# Reading an antibody interface against UPF0325 protein HCH_00487

The starting design was an antibody Fv that sat across several strands and an adjoining loop of UPF0325 protein HCH_00487 from Hahella chejuensis. All structures and binding effects here were computed, not measured.

Target sequence: MTDHLKHIGVADPQRIEKYTLRTEAENDILKIYYKKEKGDLFHRSLKVKFPRLQKQLLVDSGGAKRYENTSEIAPNLLHVLDELDKITSKETEQVDVKEKILKDLRHLERVVNNKIKEIERDLDKLSSR

Starting design: VH: EVQLVQSGAEVKKPGASVKVSCKASGYTFTGYDMHWVRQAPGQGLEWIGGIDPKDGFTVYRRKFQGRVTMTADTSTSTVYMELSSLRSEDTAVYYCARYDEYRDSLVWGQGTLVTVSS VL: DVQVTQSPSSLSASVGDRVTITCRSSQSLDYGYGNGLLSWYLHKPGKAPQLLIYEVDTLESGVPDRFSGSGSGTDFTLTISSLQPEDFATYYCMQILQLPITFGQGTKVEIK

The two are predicted to dock like this:
């Protein structure tokens, strides 16, 4: 199903070819690329910004409470990415339930790993300054 | 890590042709368009054309149609631009530039000076 | 074709001055939700153009924060808040909404 894609403004999900995801400050930036039009070198795209959820996380519960601010990926973004991966992977319709569960777990791992890589790159930039 | 290394400067006579190479590294060559842009002395930047190295599809700016040919060699990750029937106004620095989809911008080679003089 | 016009063609300024360069396109460069397909480059003789700002207002990594971009639709601005000696160069805006890729004619920033 493509319900989440349609909610963010994708009128024609079957035209999607690929997507990218990056983080800027407190936002995750999703860019969805459509198949190239005839006679063009560029993919037309839709850029959607997902604000991070801000919350405080208790990091020490011993004798004195300490809180750290954290930012979390918007739940709607995770649903949109799941729909995008189905479209862009072009997997067969004959997915056994076990394989579907493993695919969902790998998708979640990919989102987390991409985020970790972006954070590591940002930290490296700060360290080299 | 994206690197675009262009061939060296060329001196040509009017009416001749020039072929500039651009060797790419640090990315999947067939996954990204390559463009050519030039700058004549005292002038601004002028797009010449572009190529999708996956299938060799090209789009040329109208003023260069018929004089320019772009090709890609996937075995060497190299794009070529050939400009024929050279005139003195073709004297310029020629840049290859990869389209960076993440930034919607160009990553540029170092430039190749082509001088056309009688 | 999308035409892109810069203003001014040149300017003289002193170190520490605030510099503003404008770029106007013949049609909207907004593409899809939140896409602005305009970037700014710094160019010095003998060097490759250097990306400063992409997607209208996003600062490229390693570019000093005295550079900023703004605008939408057809009107865009590059601002240098306090000009430094290394900023004397020619600046170009570029649209990539559609082919042919087009550049503003350039703005030469010269020392007063």
């Amino acid at each position: 199903m493509t319900d989440h894609l349609k909610h963010i403004g994708v009128a024609d999900p079957q035209r999607i070819e690929k997507y990218t995801l990056r983080t800027e400050a407190e936002n995750d930036i999703l860019k969805i690329y459509y198949k190239k039009e005839k006679g063009d070198l560029f993919h037309r795209s839709l850029k959607v910004k997902f604000p991070r959820l801000q919350k405080q996380l208790l990091v020490d519960s011993g004798g004195a409470k300490r809180y750290e601010n954290t930012s979390e990926i918007a739940p709607n973004l995770l649903h949109v990415l799941d729909e995008l991966d189905k479209i862009t992977s072009k997997e067969t319709e004959q997915v056994d339930v076990k394989e579907k569960i493993l695919k969902d777990l790998r998708h979640l791992e990919r989102v987390v790993n991409n985020k970790i890589k972006e954070i590591e790159r940002d930290l490296d930039k700060l360290s080299s300054r | 890590e994206v690197q675009l290394v262009q061939s060296g400067a060329e001196v040509k006579k009017p009416g001749a042709s020039v072929k500039v190479s651009c060797k790419a590294s640090g990315y999947t060559f067939t996954g990204y368009d390559m463009h050519w842009v030039r700058q004549a002395p005292g002038q601004g930047l002028e797009w010449i054309g572009g190529i999708d190295p996956k299938d060799g599809f090209t789009v040329y700016r109208r003023k260069f149609q018929g004089r320019v040919t772009m090709t890609a060699d996937t075995s060497t990750s190299t794009v070529y631009m050939e400009l024929s029937s050279l005139r003195s106004e073709d004297t310029a620095v020629y840049y290859c530039a990869r389209y960076d989809e993440y930034r919607d911008s160009l990553v540029w080679g170092q430039g190749t000076l082509v001088t056309v003089s009688s | 074709d999308v035409q892109v016009t810069q203003s001014p063609s040149s300017l003289s300024a002193s170190v520490g001055d605030r510099v503003t360069i404008t770029c106007r396109s013949s049609q909207s460069l907004d593409y899809g939700y939140g896409n602005g397909l305009l970037s700014w480059y710094l160019h010095k003789p003998g060097k490759a153009p250097q990306l400063l700002i992409y997607e209208v207002d996003t600062l490229e990594s390693g570019v000093p924060d005295r550079f900023s971009g703004s605008g939408s639709g057809t009107d865009f601005t590059l601002t240098i808040s306090s000009l430094q000696p290394e900023d004397f160069a020619t600046y170009y805006c570029m649209q990539i909404l559609q082919l042919p890729i087009t550049f503003g004619q350039g703005t030469k920033v010269e020392i007063k």

Numbering is sequential along each chain rather than by an antibody scheme.

The target loop offered L41 to VH D33, F57 and V59, and F42 to VH H35 and Y99 and VL I96 and I101, with VL L99 touching both. Acidic side chains met the target's basic ones: VH D33 and D52 paired with K36, VH E101 with K18, VH D104 with K31, and VL E55 with R22, K31 and K47. CDR-L1 lay along target residues R44 to V48.

## 1. VH Y102D

With VH Y102D, predicted affinity held. This CDR-H3 tyrosine had only grazed target R22 and Y33, whereas aspartate formed a salt bridge with R22, a hydrogen bond to T20 and a backbone hydrogen bond to K31. However, VH D33 lost its bridge to target K36, perhaps cancelling the gain. The parent stayed.

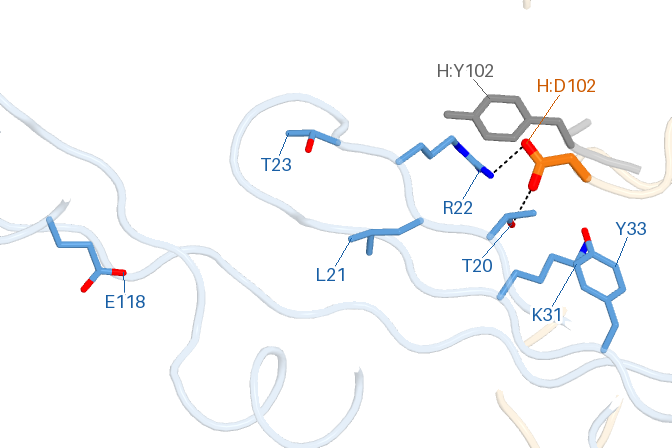
VH Y102D near target T20, R22 and K31, with the old side chain gray, the new one orange and target residues blue. The close-ups each come from a single predicted structure, whose polar contacts are dashed; the text goes by what most predictions agree on, which may be fewer bonds.

## 2. VH F57Y, VH Y102E and VL T58S

Together, VH F57Y, VH Y102E and VL T58S seemed to enhance predicted affinity slightly. VH E102 replaced glancing contacts with a hydrogen bond to target Y33 and a backbone hydrogen bond to K31. VH Y57 kept target G39 but lost L41, and VL 58 remained peripheral. The polar contacts may have helped, though no mutation was isolated. This became the parent.

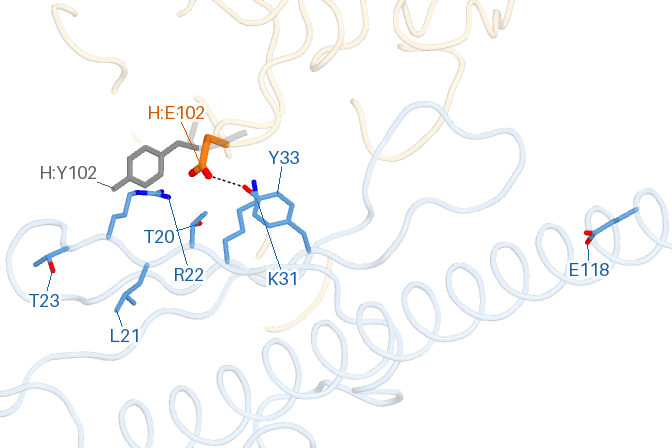
VH Y102E beside target T20, R22, K31 and Y33.

## 3. VL Y31D

VL Y31D likely favored complex formation in the model. The CDR-L1 tyrosine had rested against target R44 and S45 and bonded to the S45 backbone, while aspartate hardly reached S45. Its neighbors traded some packing for hydrogen bonds: VL Y33 paired backbones with target K47, and VL N35 bonded to S45. A small acid may have let the loop settle against this basic strand. It was carried forward.

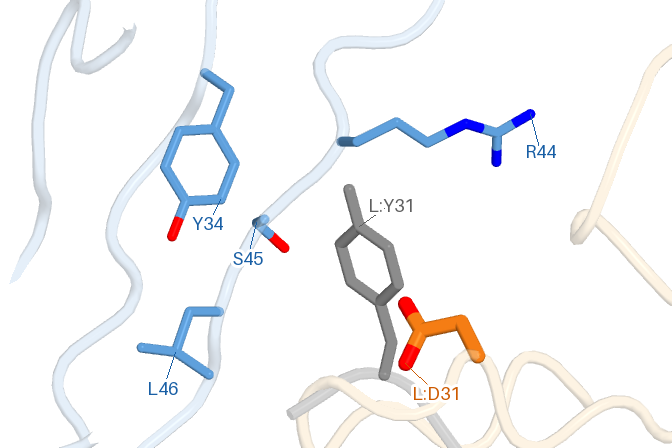
VL Y31D beside target R44, S45 and L46.

## 4. VL Y33V and VL I101L

As a result of VL Y33V and I101L, predicted affinity decreased. Valine preserved the tyrosine's contacts with target L46 and the K47 backbone, and leucine newly reached target F42, so the direct contacts do not explain the drop. VL N35 did lose its bond to the target S45 backbone, a possible contributor. Neither mutation was kept.

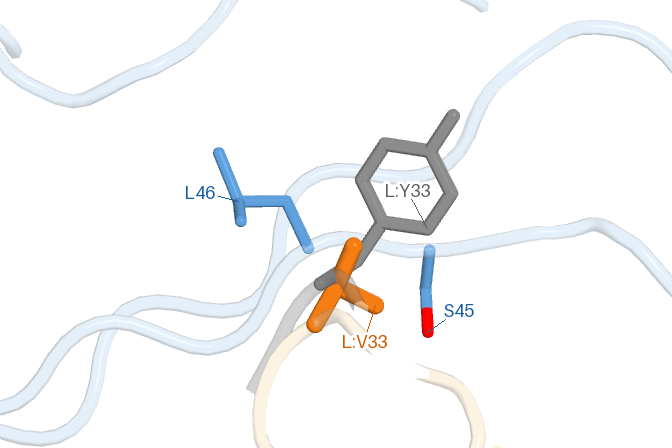
VL Y33V next to target S45 and L46.

## 5. VH E101Y, VH E102D and VL N35L

Combining VH E101Y, VH E102D and VL N35L seemed to diminish predicted affinity greatly. In the parent, the glutamates bridged to target K18 and R22, and the asparagine hydrogen-bonded to target K31 and S45. The variant could not be placed reliably, leaving its contacts unknown. Leucine cannot replace an amide's hydrogen bonds, but that is only one possible cause. The parent stood.

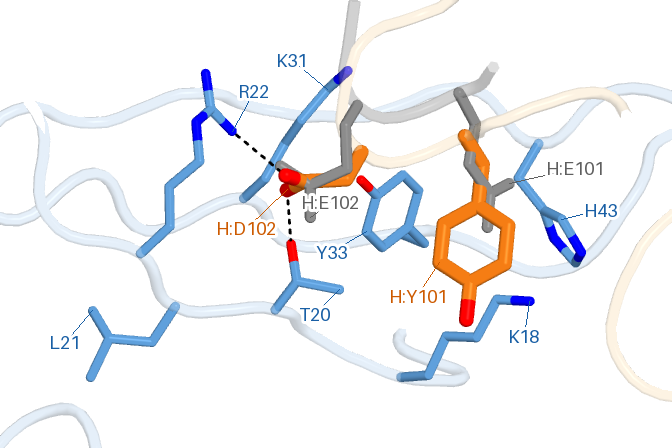
VH E101Y and E102D with target K18, T20, R22 and Y33.

## 6. VH E101D and VL Y33N

VH E101D with VL Y33N likely left modelled complex formation unaffected. The shorter acid still bridged to target K18 and now also touched H43. VL N33 retained the tyrosine's contacts with target L46 and K47, which makes sense for backbone pairing that needs no ring. The pair was not adopted.

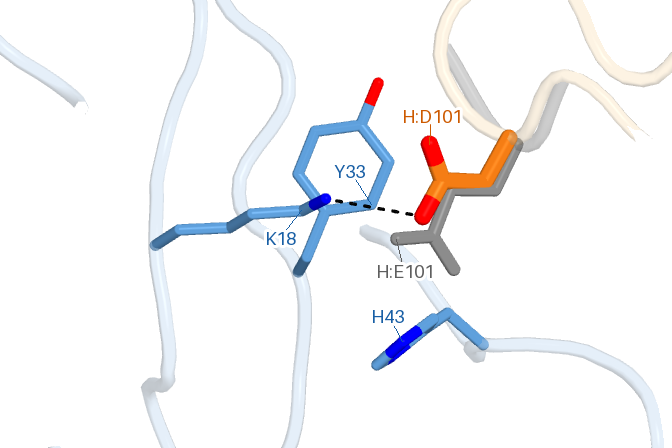
VH E101D near target K18, Y33 and H43, with the old binder laid onto the new pose.

## 7. VH D52E, VH E101Y and VL N35S

After VH D52E, VH E101Y and VL N35S, computed affinity held. VH E52 kept the bridge to target K36 and added packing. VH Y101 exchanged the target K18 salt bridge for a hydrogen bond and lay against target K18, Y33 and H43. VL S35 lost the asparagine's hydrogen bonds. Gains and losses may have balanced, and the parent remained. Tyrosine at VH 101 thus seems unlikely to explain variant 5 alone.

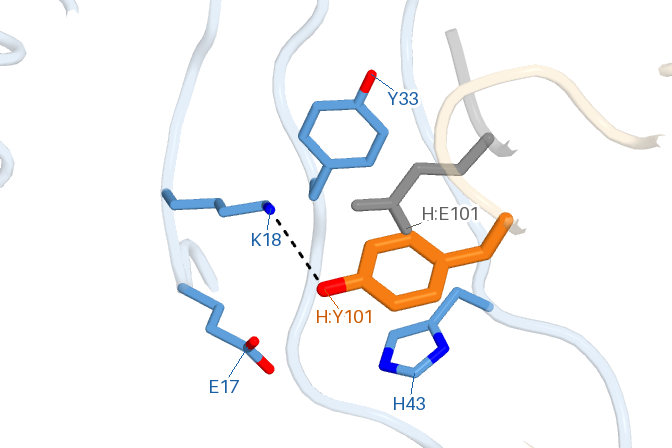
VH E101Y among target K18, Y33 and H43.

## 8. VH I51V, VL Q98E and VL I101V

VH I51V, VL Q98E and VL I101V seemed to leave predicted affinity intact. VH 51 skimmed target L41 either way, VL 98 lost a faint contact with target R44, and VL V101 just brushed target F42. These side chains were probably too marginal in this pose to matter much, and the mutations were dropped.

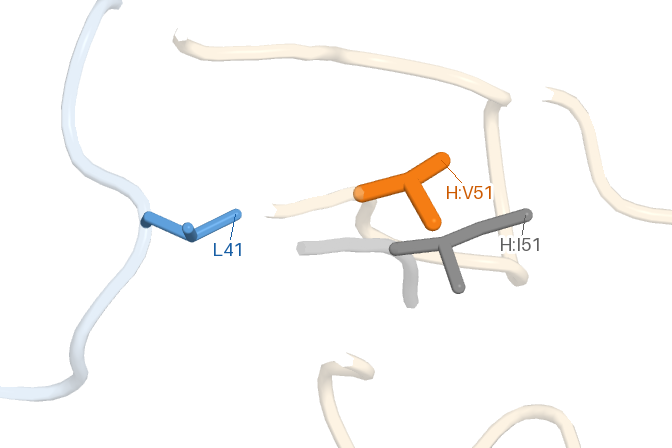
VH I51V near target L41.

## 9. VH H35F, VH E101D and VL G34Y

VH H35F, VH E101D and VL G34Y were predicted to strongly disfavor complex formation, and no trustworthy pose emerged. In the parent, VH H35 had touched target F42, VH E101 had bridged to K18, and VL G34 had skimmed K47. Since variant 6 tolerated E101D, suspicion falls on the new aromatics, which might crowd the F42 site or distort CDR-L1. The parent was retained.

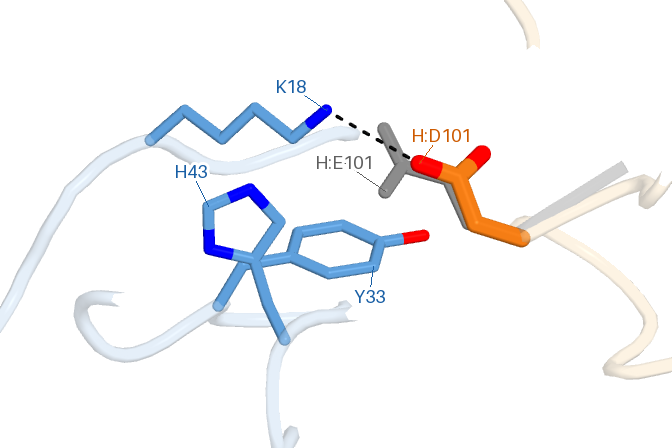
VH E101D with target K18, Y33 and H43.

## 10. VH Y57N and VL I96Y

With VH Y57N and VL I96Y, expected affinity stayed about level. Asparagine gave up the ring's packing against target L41, while VL Y96 met target F42 as isoleucine had. VH H35 and VL L99 lost F42, and VH D33 lost its bridge to target K36. The contacts do not explain why this cost so little. The parent was unchanged.

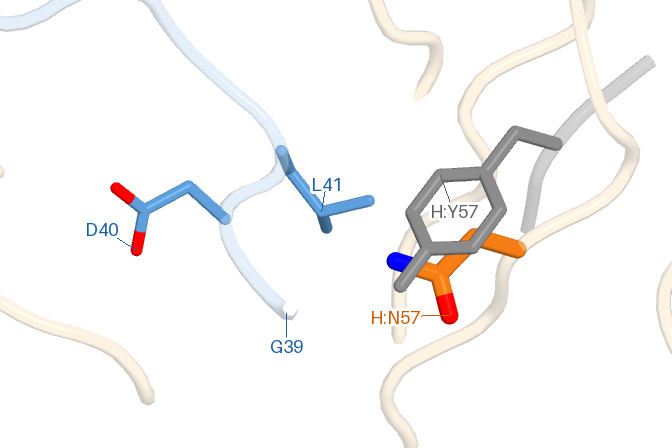
VH Y57N beside target G39, D40 and L41.

## 11. VH Y99E

VH Y99E appeared to leave computed affinity intact. Glutamate kept the tyrosine's contact with target F42 and added hydrogen bonds to the H43 side chain and backbone. Packing lost elsewhere on target L41 and F42, or the cost of partly burying a charge, may have offset these. It was not carried forward.

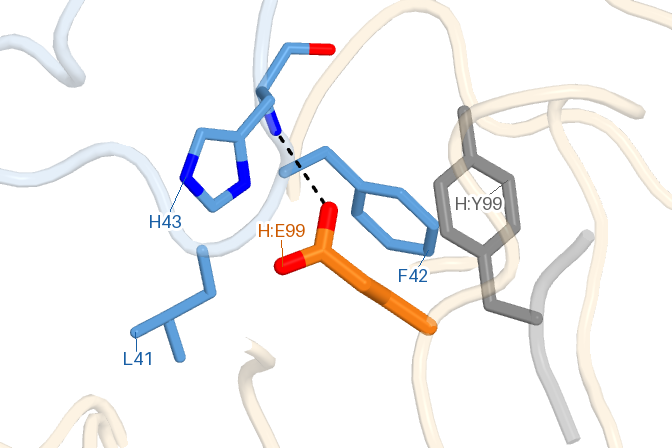
VH Y99E against target L41, F42 and H43.

## 12. VH D52W, VH Y57I and VL S58H

VH D52W, VH Y57I and VL S58H likely disfavored complex formation in the model. Tryptophan touched target K36 but could not pair with its charge, and isoleucine loosened the contact with target L41. These CDR-H2 losses plausibly outweighed new hydrogen bonds from VL H58 to target E24 and K47. The parent stayed.

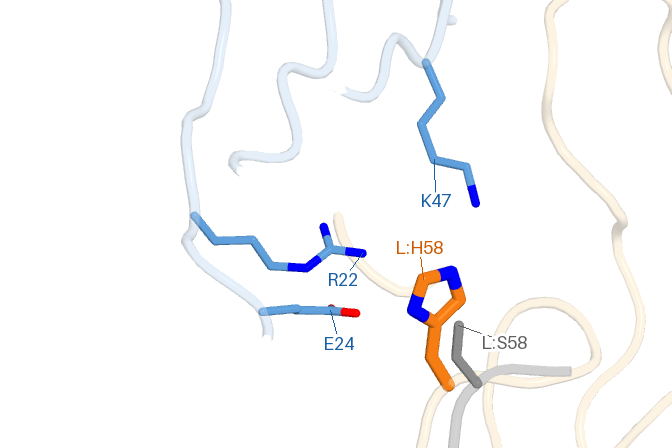
VL S58H near target R22, E24 and K47.

## 13. VL Y33N

As a result of VL Y33N alone, predicted affinity increased slightly. Packing against target L46 and backbone pairing with K47 were unchanged, so the contacts offer no explanation. The same mutation had made no clear difference alongside VH E101D, consistent with a small effect. This became the parent.

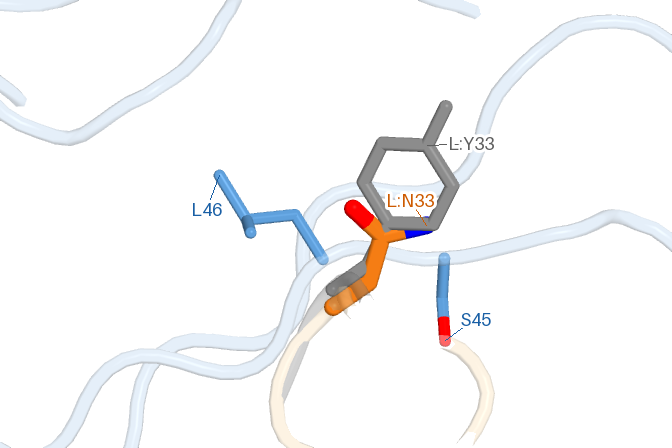
VL Y33N next to target S45 and L46.

## 14. VH G31D and VL I96A

VH G31D with VL I96A seemed to enhance modelled affinity a little. Aspartate came just within reach of target K18, where glycine had made no lasting contact. Alanine gave up most of isoleucine's contact with target F42, and VH H35 lost F42 too. Attraction to the basic surface is a possible reason, but the mutations were not separated. Both were kept.

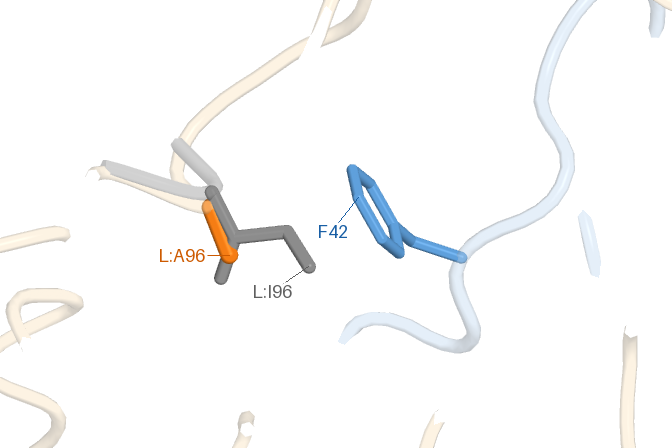
VL I96A beside target F42, with the old binder laid onto the new pose.

## 15. VH E101Y, VH E102Y and VL L97F

VH E101Y, VH E102Y and VL L97F were predicted to favor complex formation slightly. The glutamates' salt bridges to target K18 and R22 gave way to tyrosines that hydrogen-bonded to K18 and together covered target K18, T20, Y33 and H43. Such rings can lie along a lysine's hydrocarbon stem while the hydroxyl meets its amine, which may have compensated for the lost charges. VL F97 kept the backbone bond to target R44. The whole set was carried forward.

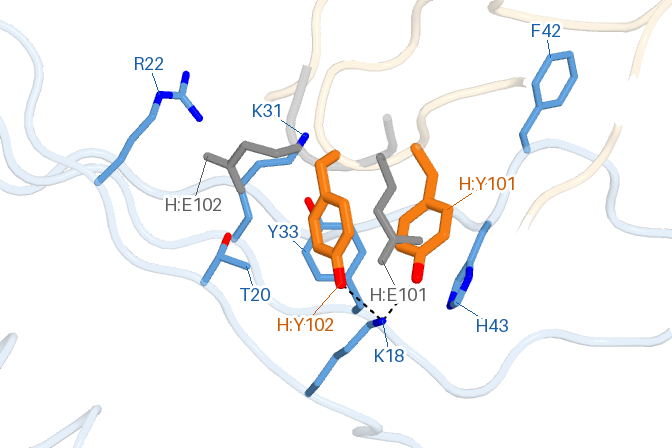
VH E101Y and E102Y among target K18, T20, R22, Y33 and H43.

## 16. VH D33S and VH D104N

As a result of VH D33S and D104N, predicted affinity increased. Serine lost the bridge to target K36 but still touched L41 and now hydrogen-bonded to its backbone. Asparagine gave up bridges to target K31 and R44 for faint contacts. Perhaps the acids had cost more to strip of water than their bridges repaid, especially as VH D52 and VL E55 already served target K36 and K31. Both mutations were kept, their individual shares unknown.

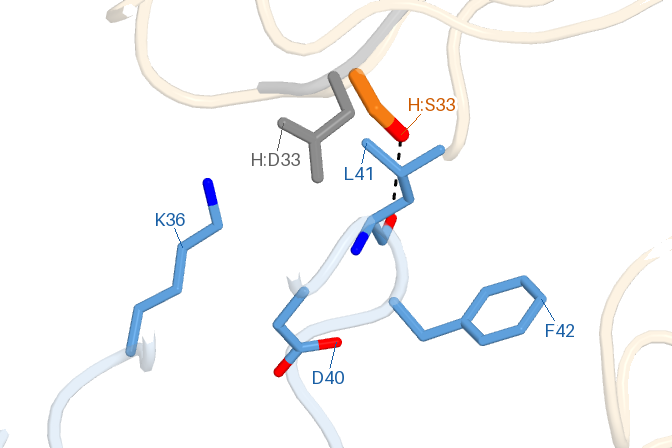
VH D33S near target K36, L41 and F42.

## What the predictions favor

Variant 16 was the best overall, with predicted binding far better than the start. It carried VH G31D, D33S, F57Y, E101Y and D104N, plus VL Y31D, Y33N, T58S, I96A and L97F. VH 102 had returned to tyrosine.

Final design: VH: EVQLVQSGAEVKKPGASVKVSCKASGYTFTDYSMHWVRQAPGQGLEWIGGIDPKDGYTVYRRKFQGRVTMTADTSTSTVYMELSSLRSEDTAVYYCARYDYYRNSLVWGQGTLVTVSS VL: DVQVTQSPSSLSASVGDRVTITCRSSQSLDDGNGNGLLSWYLHKPGKAPQLLIYEVDSLESGVPDRFSGSGSGTDFTLTISSLQPEDFATYYCMQAFQLPITFGQGTKVEIK

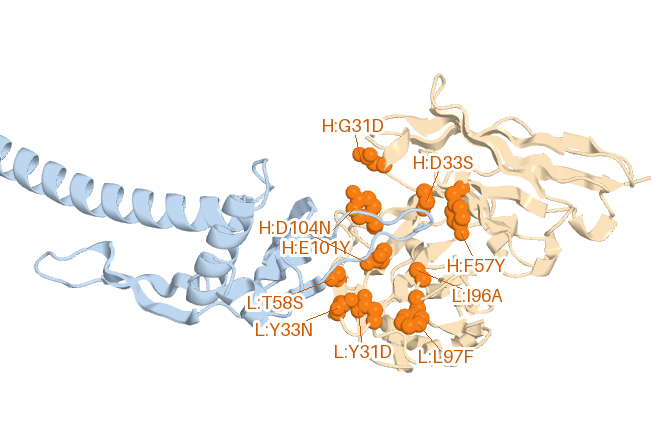
The final complex, with the target pale blue, the binder pale orange and side chains that differ from the start as orange spheres.

The predictions favor a largely nonpolar cradle for the target loop, with VH H35 and V59 against L41, and VH Y99 and VL L99 and I101 against F42. A small polar residue at VH 33 can bond to that loop's backbone. Tyrosines at VH 101 and 102 suit the target's K18, T20 and Y33 patch, although designs with acids there came close. Along target S45 to K47, compact polar residues are favored at VL 31, 33 and 35, with backbone pairing preserved.

Charge appears most useful when placed selectively: acids at VH 52 and VL 55 face target K36, K31 and K47, while VH 33 and 104 fared better neutralized together. The changes to avoid are inferred only from combined mutations. They are bulky rings at VH 35, VH 52 or VL 34, leucine at VL 35, and VL V33 paired with VL L101.